User: An exposed tryptophan sits just before the active-site cysteines of this bacterial thioredoxin. How does my nanobody meet it and the surface around it?

Target sequence: MKIVNSTEFKNEIESGIVLVDFFATWCGPCKMLAPVLEGLSSEMEGKAKIIKVDIDQSPDLADQFQISSVPTMIVFKDGQKADMLVGFLPKERIQESILKLI

Starting nanobody: EVQLVESGGGLVQAGESLRLSCAASGSISSFSWVGWYRQPPGKQREGVAAIFIKGSTGYAESVKGRFAISKANAKNTVYLQMNSLRPEDTAVYYCKVTRSGKSYWGQGTQVTVSS

Expert: All structures and binding changes here are computed predictions, not lab measurements. Numbering is sequential along each chain, with no antibody scheme.

That tryptophan, target Trp26, lies against binder Tyr37, Ala50 and Phe52 and shares a backbone hydrogen bond with binder Tyr59. Phe52 also covers target Ile55 and the Ser68 to Val70 loop. Target Asp56 takes hydrogen bonds from binder Trp33 and Tyr37 and a salt bridge from Lys96, while binder Gly101 bonds backbone to backbone with Asp60 in a target helix. This design is the first parent, and any mutant that beats the parent replaces it.

User: What does Phe52Tyr/Tyr59Glu do?

Expert: Predicted affinity falls sharply. These CDR2 swaps add a hydroxyl to the ring covering target Ile55 and Val70 and put a charge near target Trp26. The hydroxyl may be hard to bury, but no reliable pose emerges, so neither swap can be singled out.

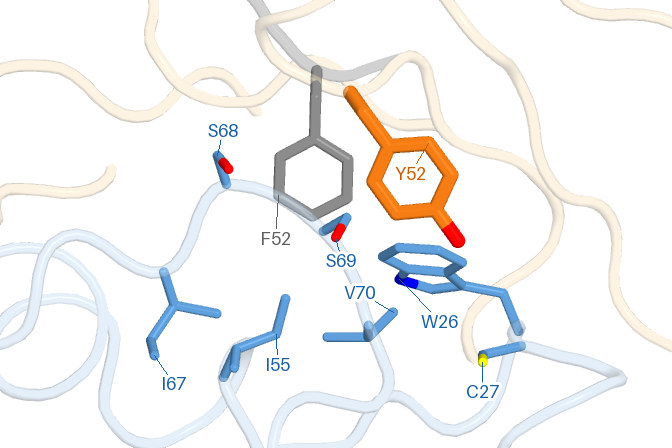
Phe52Tyr is shown with the old side chain in gray, the new one in orange and target residues, including Trp26, Ile55 and Val70, in blue. Each close-up shows one of several predicted models, with close polar atoms joined by dashes; the text counts only contacts that most of the models share.

User: And Phe52Val/Gly58Leu?

Expert: It scores below the parent. Leu58, in CDR2, reaches target Trp26 and Cys27, where glycine only grazes the tryptophan. Valine, however, keeps just target Ser68 from the patch that phenylalanine covers, and binder Trp33 loses target Asp56, Pro59 and Ala62. Valine is probably too short, and a new bond from binder Gly101 to target Asp63 does not make up the difference.

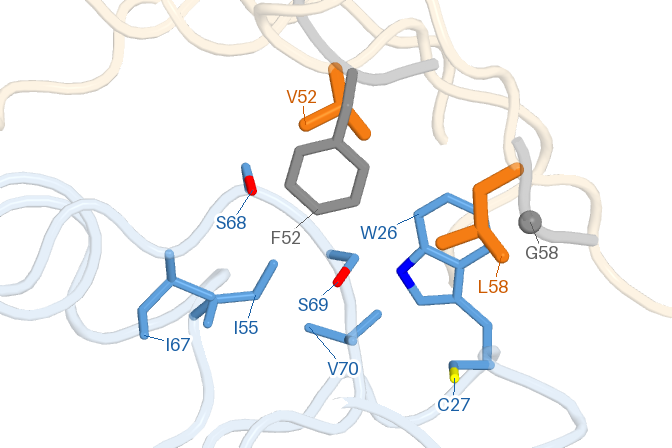
Phe52Val and Gly58Leu appear with target Trp26, Cys27, Ile55 and Ile67 to Val70.

User: How does Trp33Leu/Lys102Val fare?

Expert: This mutant comes out ahead in the prediction and becomes the parent. In CDR1, Trp33 rests on target Ile55, Pro59 and Ala62 and bonds to Asp56; the smaller leucine gives these up and leans on target Trp26. In CDR3, Lys102 only brushes target Pro59, and valine has no lasting contact. The contacts do not readily explain the gain.

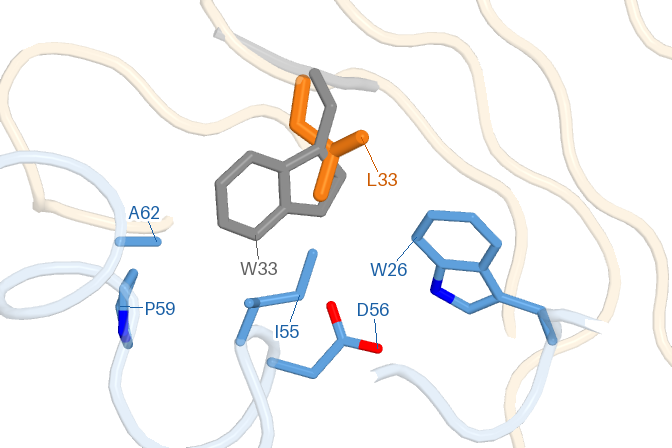
Trp33Leu is drawn among target Trp26, Ile55, Asp56, Pro59 and Ala62.

User: What about Phe52Ser/Tyr59Phe?

Expert: It scores far below the parent, and the nanobody cannot be placed with confidence. Position 59 loses only a hydroxyl, and its bond to target Trp26 in the parent uses the backbone. Serine removes the whole ring that covers target Ile55 and Val70, making it the likelier cause.

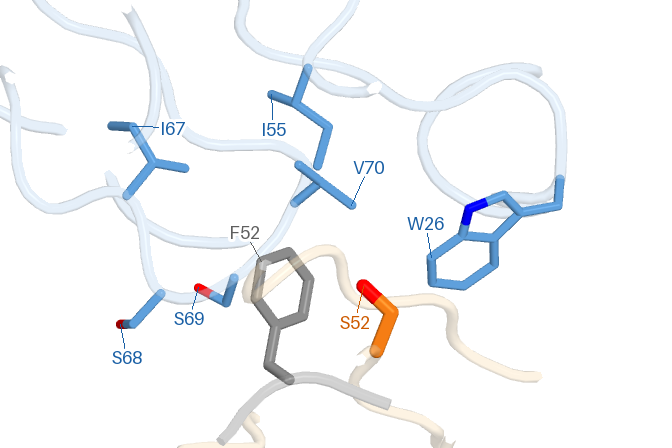
Phe52Ser is shown beside target Trp26, Ile55 and Ile67 to Val70.

User: What happens with Gly58Val/Ser103Asp?

Expert: Predicted affinity rises, and both swaps pass into the parent. Val58 sets a compact hydrophobic group against target Trp26, Cys27 and Val70, plausibly filling space that glycine leaves empty. In CDR3, Asp103 rests on target Pro59, which serine hardly reaches. Either swap could be responsible.

Other contacts rearrange. Binder Ser32 gains a hydrogen bond to target Asp63, Phe52 reaches target Ile67, and Lys54 meets target Ser68. Target Trp26 loses its packing with binder Leu33 and Phe52 and its backbone bond with Tyr59.

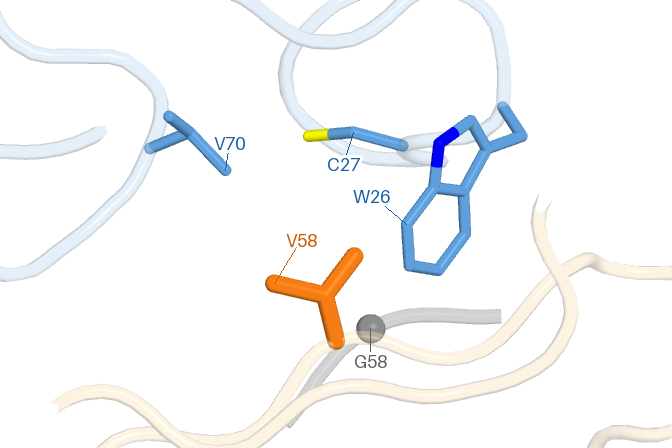
Gly58Val appears with target Trp26, Cys27 and Val70.

User: And Leu33Arg/Ser100Gly?

Expert: It scores above the parent and takes its place. Leu33 has no steady partner by now, whereas arginine bonds to the backbone of target Pro59 and forms a salt bridge with Asp63. A long, positive side chain seems to suit this acidic stretch. In CDR3, Gly100 gives up the backbone bond that Ser100 makes to target Asp63. The contacts point to arginine, though the two swaps are not separated.

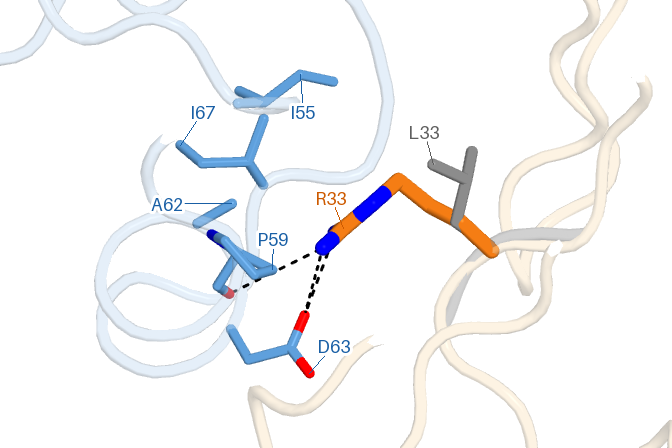
Leu33Arg is drawn with target Ile55, Pro59, Ala62, Asp63 and Ile67.

User: What does Arg33Gln/Ser56Phe do?

Expert: Predicted affinity decreases steeply. Gln33 bonds to target Asp56 and touches Pro59, but cannot form a salt bridge. In CDR2, Ser56 touches only target Ser69, while phenylalanine spreads over Ile55 and Ile67 to Val70. The pose shifts, bringing binder Ile53 to target Asp63 and Lys54 to target Gln66, but Phe52 loses target Ile67 and Ser68, and Ser32 loses its bond. The two rings may compete for one patch.

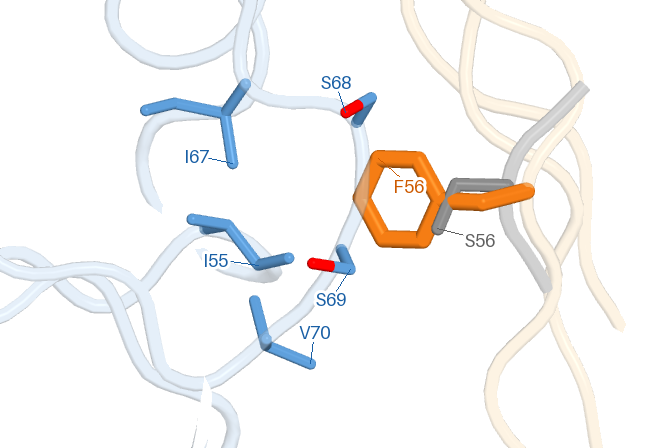
Ser56Phe is shown near target Ile55 and Ile67 to Val70, with the old binder laid onto the new pose.

User: How about Arg33Gln/Gly101Thr?

Expert: It comes out far behind in the prediction, with no dependable pose to inspect. In the parent, Arg33 holds target Pro59 and Asp63, and the Gly101 backbone bonds to target Asp60 and Asp63. Both swaps may therefore loosen the hold on the same helix.

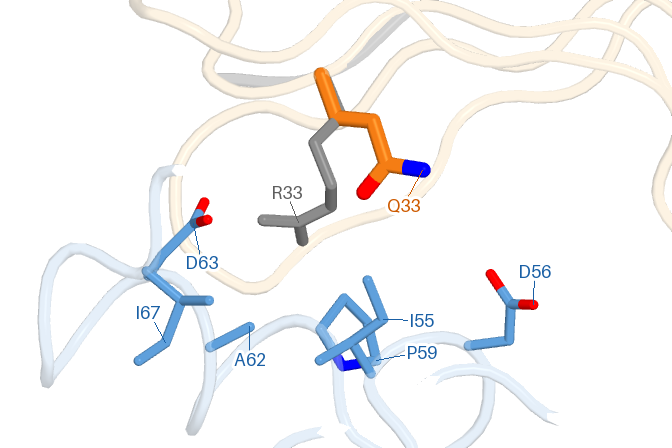
Arg33Gln is laid onto the parent's pose, near target Asp56, Pro59 and Asp63.

User: And Arg33Met/Tyr59Gln?

Expert: There is a large fall in predicted affinity. Methionine is long but uncharged, and merely skims target Ile55 and Asp56. Binder Ser32 and Gly101 lose their bonds to target Asp63, and Phe52 leaves target Ile67. Binder position 59 grazes target Trp26 either way, so the missing arginine is the more plausible cause.

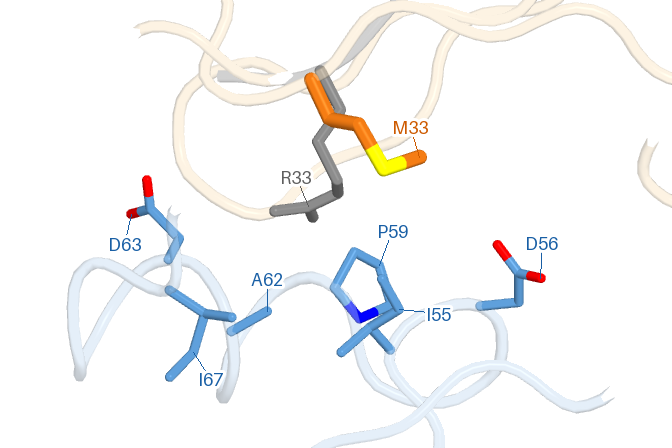
Arg33Met appears with target Ile55, Asp56, Pro59 and Asp63.

User: What happens with Thr98Asp/Gly101Ala?

Expert: This CDR3 mutant scores far below the parent. Ala101 touches target Asp60 but lacks glycine's backbone bonds, suggesting that even a methyl group disturbs the loop's fit. Asp98 sits more firmly on target Pro59 than threonine does, yet brings negative charge toward an acidic helix. Binder Arg33 turns from target Asp63 to Ile55 and Asp56, while binder Ser32 and Asp103 lose their contacts.

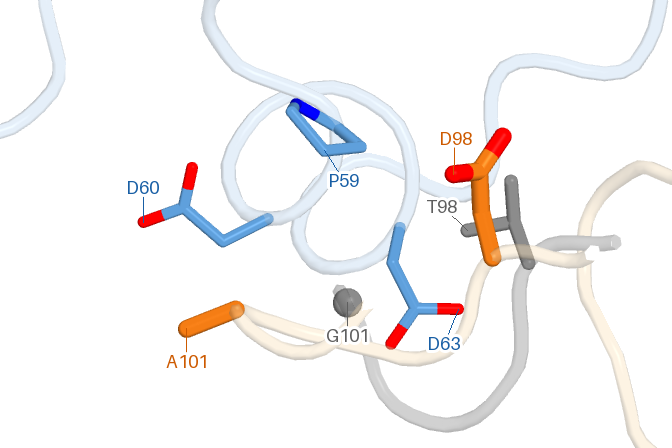
Thr98Asp and Gly101Ala are drawn with target Pro59, Asp60 and Asp63.

User: How does Lys96Ser/Asp103Thr fare?

Expert: Predicted affinity is about level, and the parent stays. Ser96, in CDR3, drops the salt bridge to target Asp56, and Thr103 only brushes target Pro59. Binder Arg33 moves its salt bridge from target Asp63 to Asp56, perhaps covering for the lysine. Neither original bridge appears indispensable.

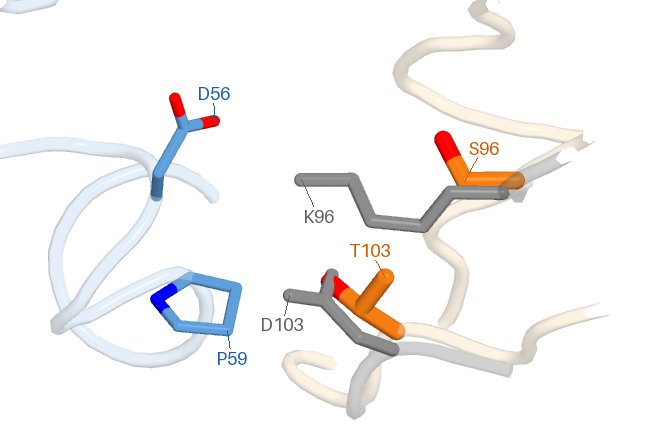
Lys96Ser and Asp103Thr are shown with target Asp56 and Pro59.

User: What about Val58Leu/Gly101Thr?

Expert: Predicted affinity falls a long way. Leucine meets target Trp26, Cys27 and Val70 just as valine does, but Thr101 trades the backbone bonds for simple contact with target Asp60. Binder Ser32 and Arg33 let go of target Asp63, with the arginine turning to Asp56, and Phe52 loses target Ile67. Threonine looks the likelier cause, though leucine's bulk may contribute.

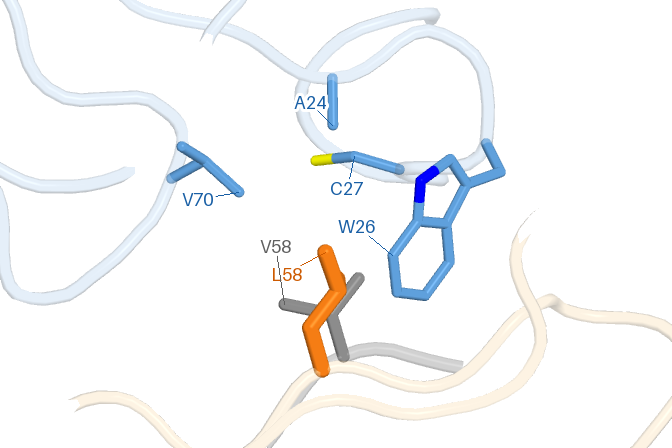
Val58Leu appears beside target Ala24, Trp26, Cys27 and Val70.

User: And Gly100Ala/Gly101Arg?

Expert: It comes out behind in the prediction. Ala100, like glycine, hardly reaches target Asp63. Arg101 lies along target Asp60, Asp63 and Gln64 and keeps the backbone bond to Asp63, but loses the one to Asp60. That bond may be worth more than the added surface.

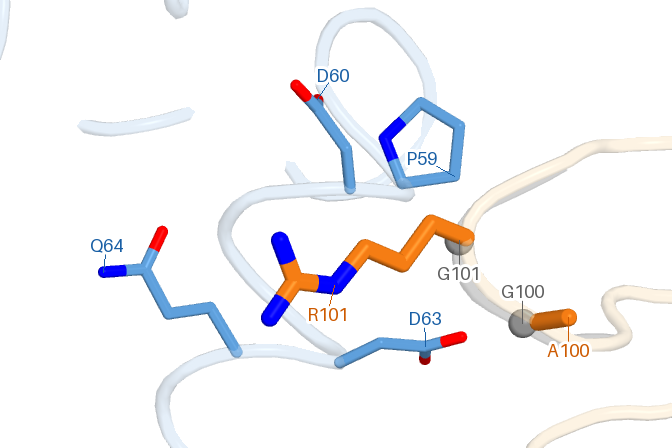
Gly100Ala and Gly101Arg are drawn with target Pro59, Asp60, Asp63 and Gln64.

User: What does Arg33Met/Thr98Leu do?

Expert: Predicted affinity decreases greatly. Leu98 settles on target Pro59, which threonine only grazes, but Met33 again replaces arginine's polar bonds with faint contact at target Ile55 and Asp56. Binder Phe52 and Lys54 also slip off target Ile67 and Ser68, respectively. Hydrophobic packing seems a poor substitute for what arginine provides.

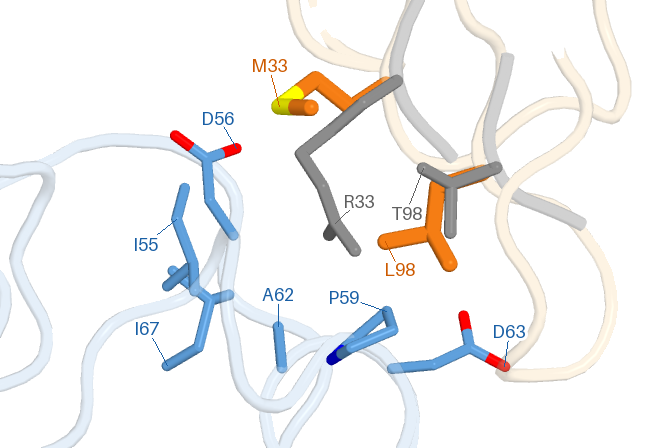
Arg33Met and Thr98Leu are shown with target Ile55, Asp56, Pro59 and Asp63.

User: How about Tyr59Glu/Gly101Arg?

Expert: The mutant scores far below the parent. Glu59 just skims target Trp26 and Gly28, little changed from tyrosine. Arg101 touches target Asp60 and Asp63, this time with neither backbone bond. Binder Ser32 and Arg33 lose target Asp63, and Phe52 loses target Ile67. New bonds from Arg33 and Ser56 to the target backbone apparently cannot compensate.

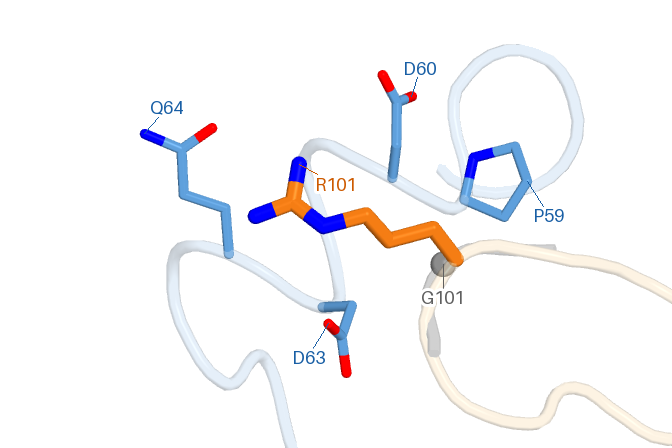
Gly101Arg appears with target Pro59, Asp60, Asp63 and Gln64.

User: And Lys96Phe/Gly101Ile?

Expert: It comes out far behind in the prediction, and no trustworthy pose is found. Phenylalanine cannot form lysine's salt bridge with target Asp56, and isoleucine puts a branched side chain where glycine approaches the target helix. Since the Lys96Ser mutant tolerates losing that bridge, added bulk at either position is a likelier explanation.

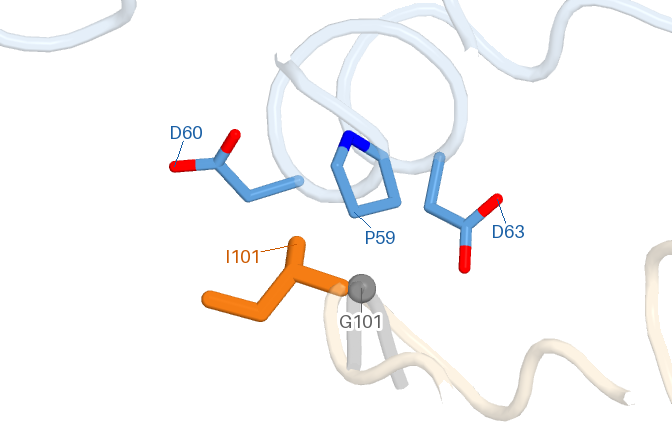
Gly101Ile is laid onto the parent's pose, beside target Pro59, Asp60 and Asp63.

User: Which design is best overall?

Expert: The best carries Trp33Arg/Gly58Val/Ser100Gly/Lys102Val/Ser103Asp, with position 33 changing by way of leucine. Its predicted affinity is far above that of the start, and its interface is modelled with confidence.

Final nanobody: EVQLVESGGGLVQAGESLRLSCAASGSISSFSRVGWYRQPPGKQREGVAAIFIKGSTVYAESVKGRFAISKANAKNTVYLQMNSLRPEDTAVYYCKVTRGGVDYWGQGTQVTVSS

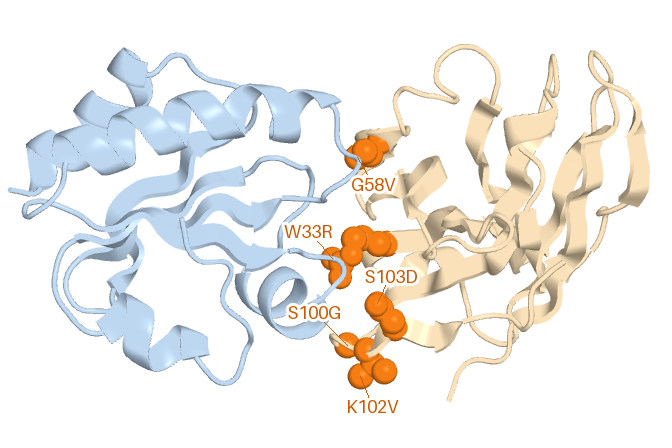
The whole final complex shows the target in pale blue, the binder in pale orange and the side chains that differ from the start as orange spheres.

User: So what does this target want from a binder?

Expert: The predictions favor hydrophobic cover for its loops and polar bonds to its acidic helix, although paired swaps make each position's role an inference. On the loop side, they favor phenylalanine at binder position 52, over target Ile55 and Ile67 to Val70, and a compact valine at 58, against target Trp26 and Cys27. Binder Tyr37 and Ala50 also flank the tryptophan but are never varied.

On the helix side, they favor arginine at binder position 33, within reach of target Asp63 or Asp56, supported by Ser32. They also favor glycine at 101, whose backbone bonds to target Asp60 and Asp63. Binder positions 96 and 103 tolerate small polar residues.

The swaps to avoid, going by these predictions, are replacing Phe52, exchanging Arg33 for a neutral residue, giving position 101 a side chain and, possibly, crowding Phe52 with a second ring at binder position 56.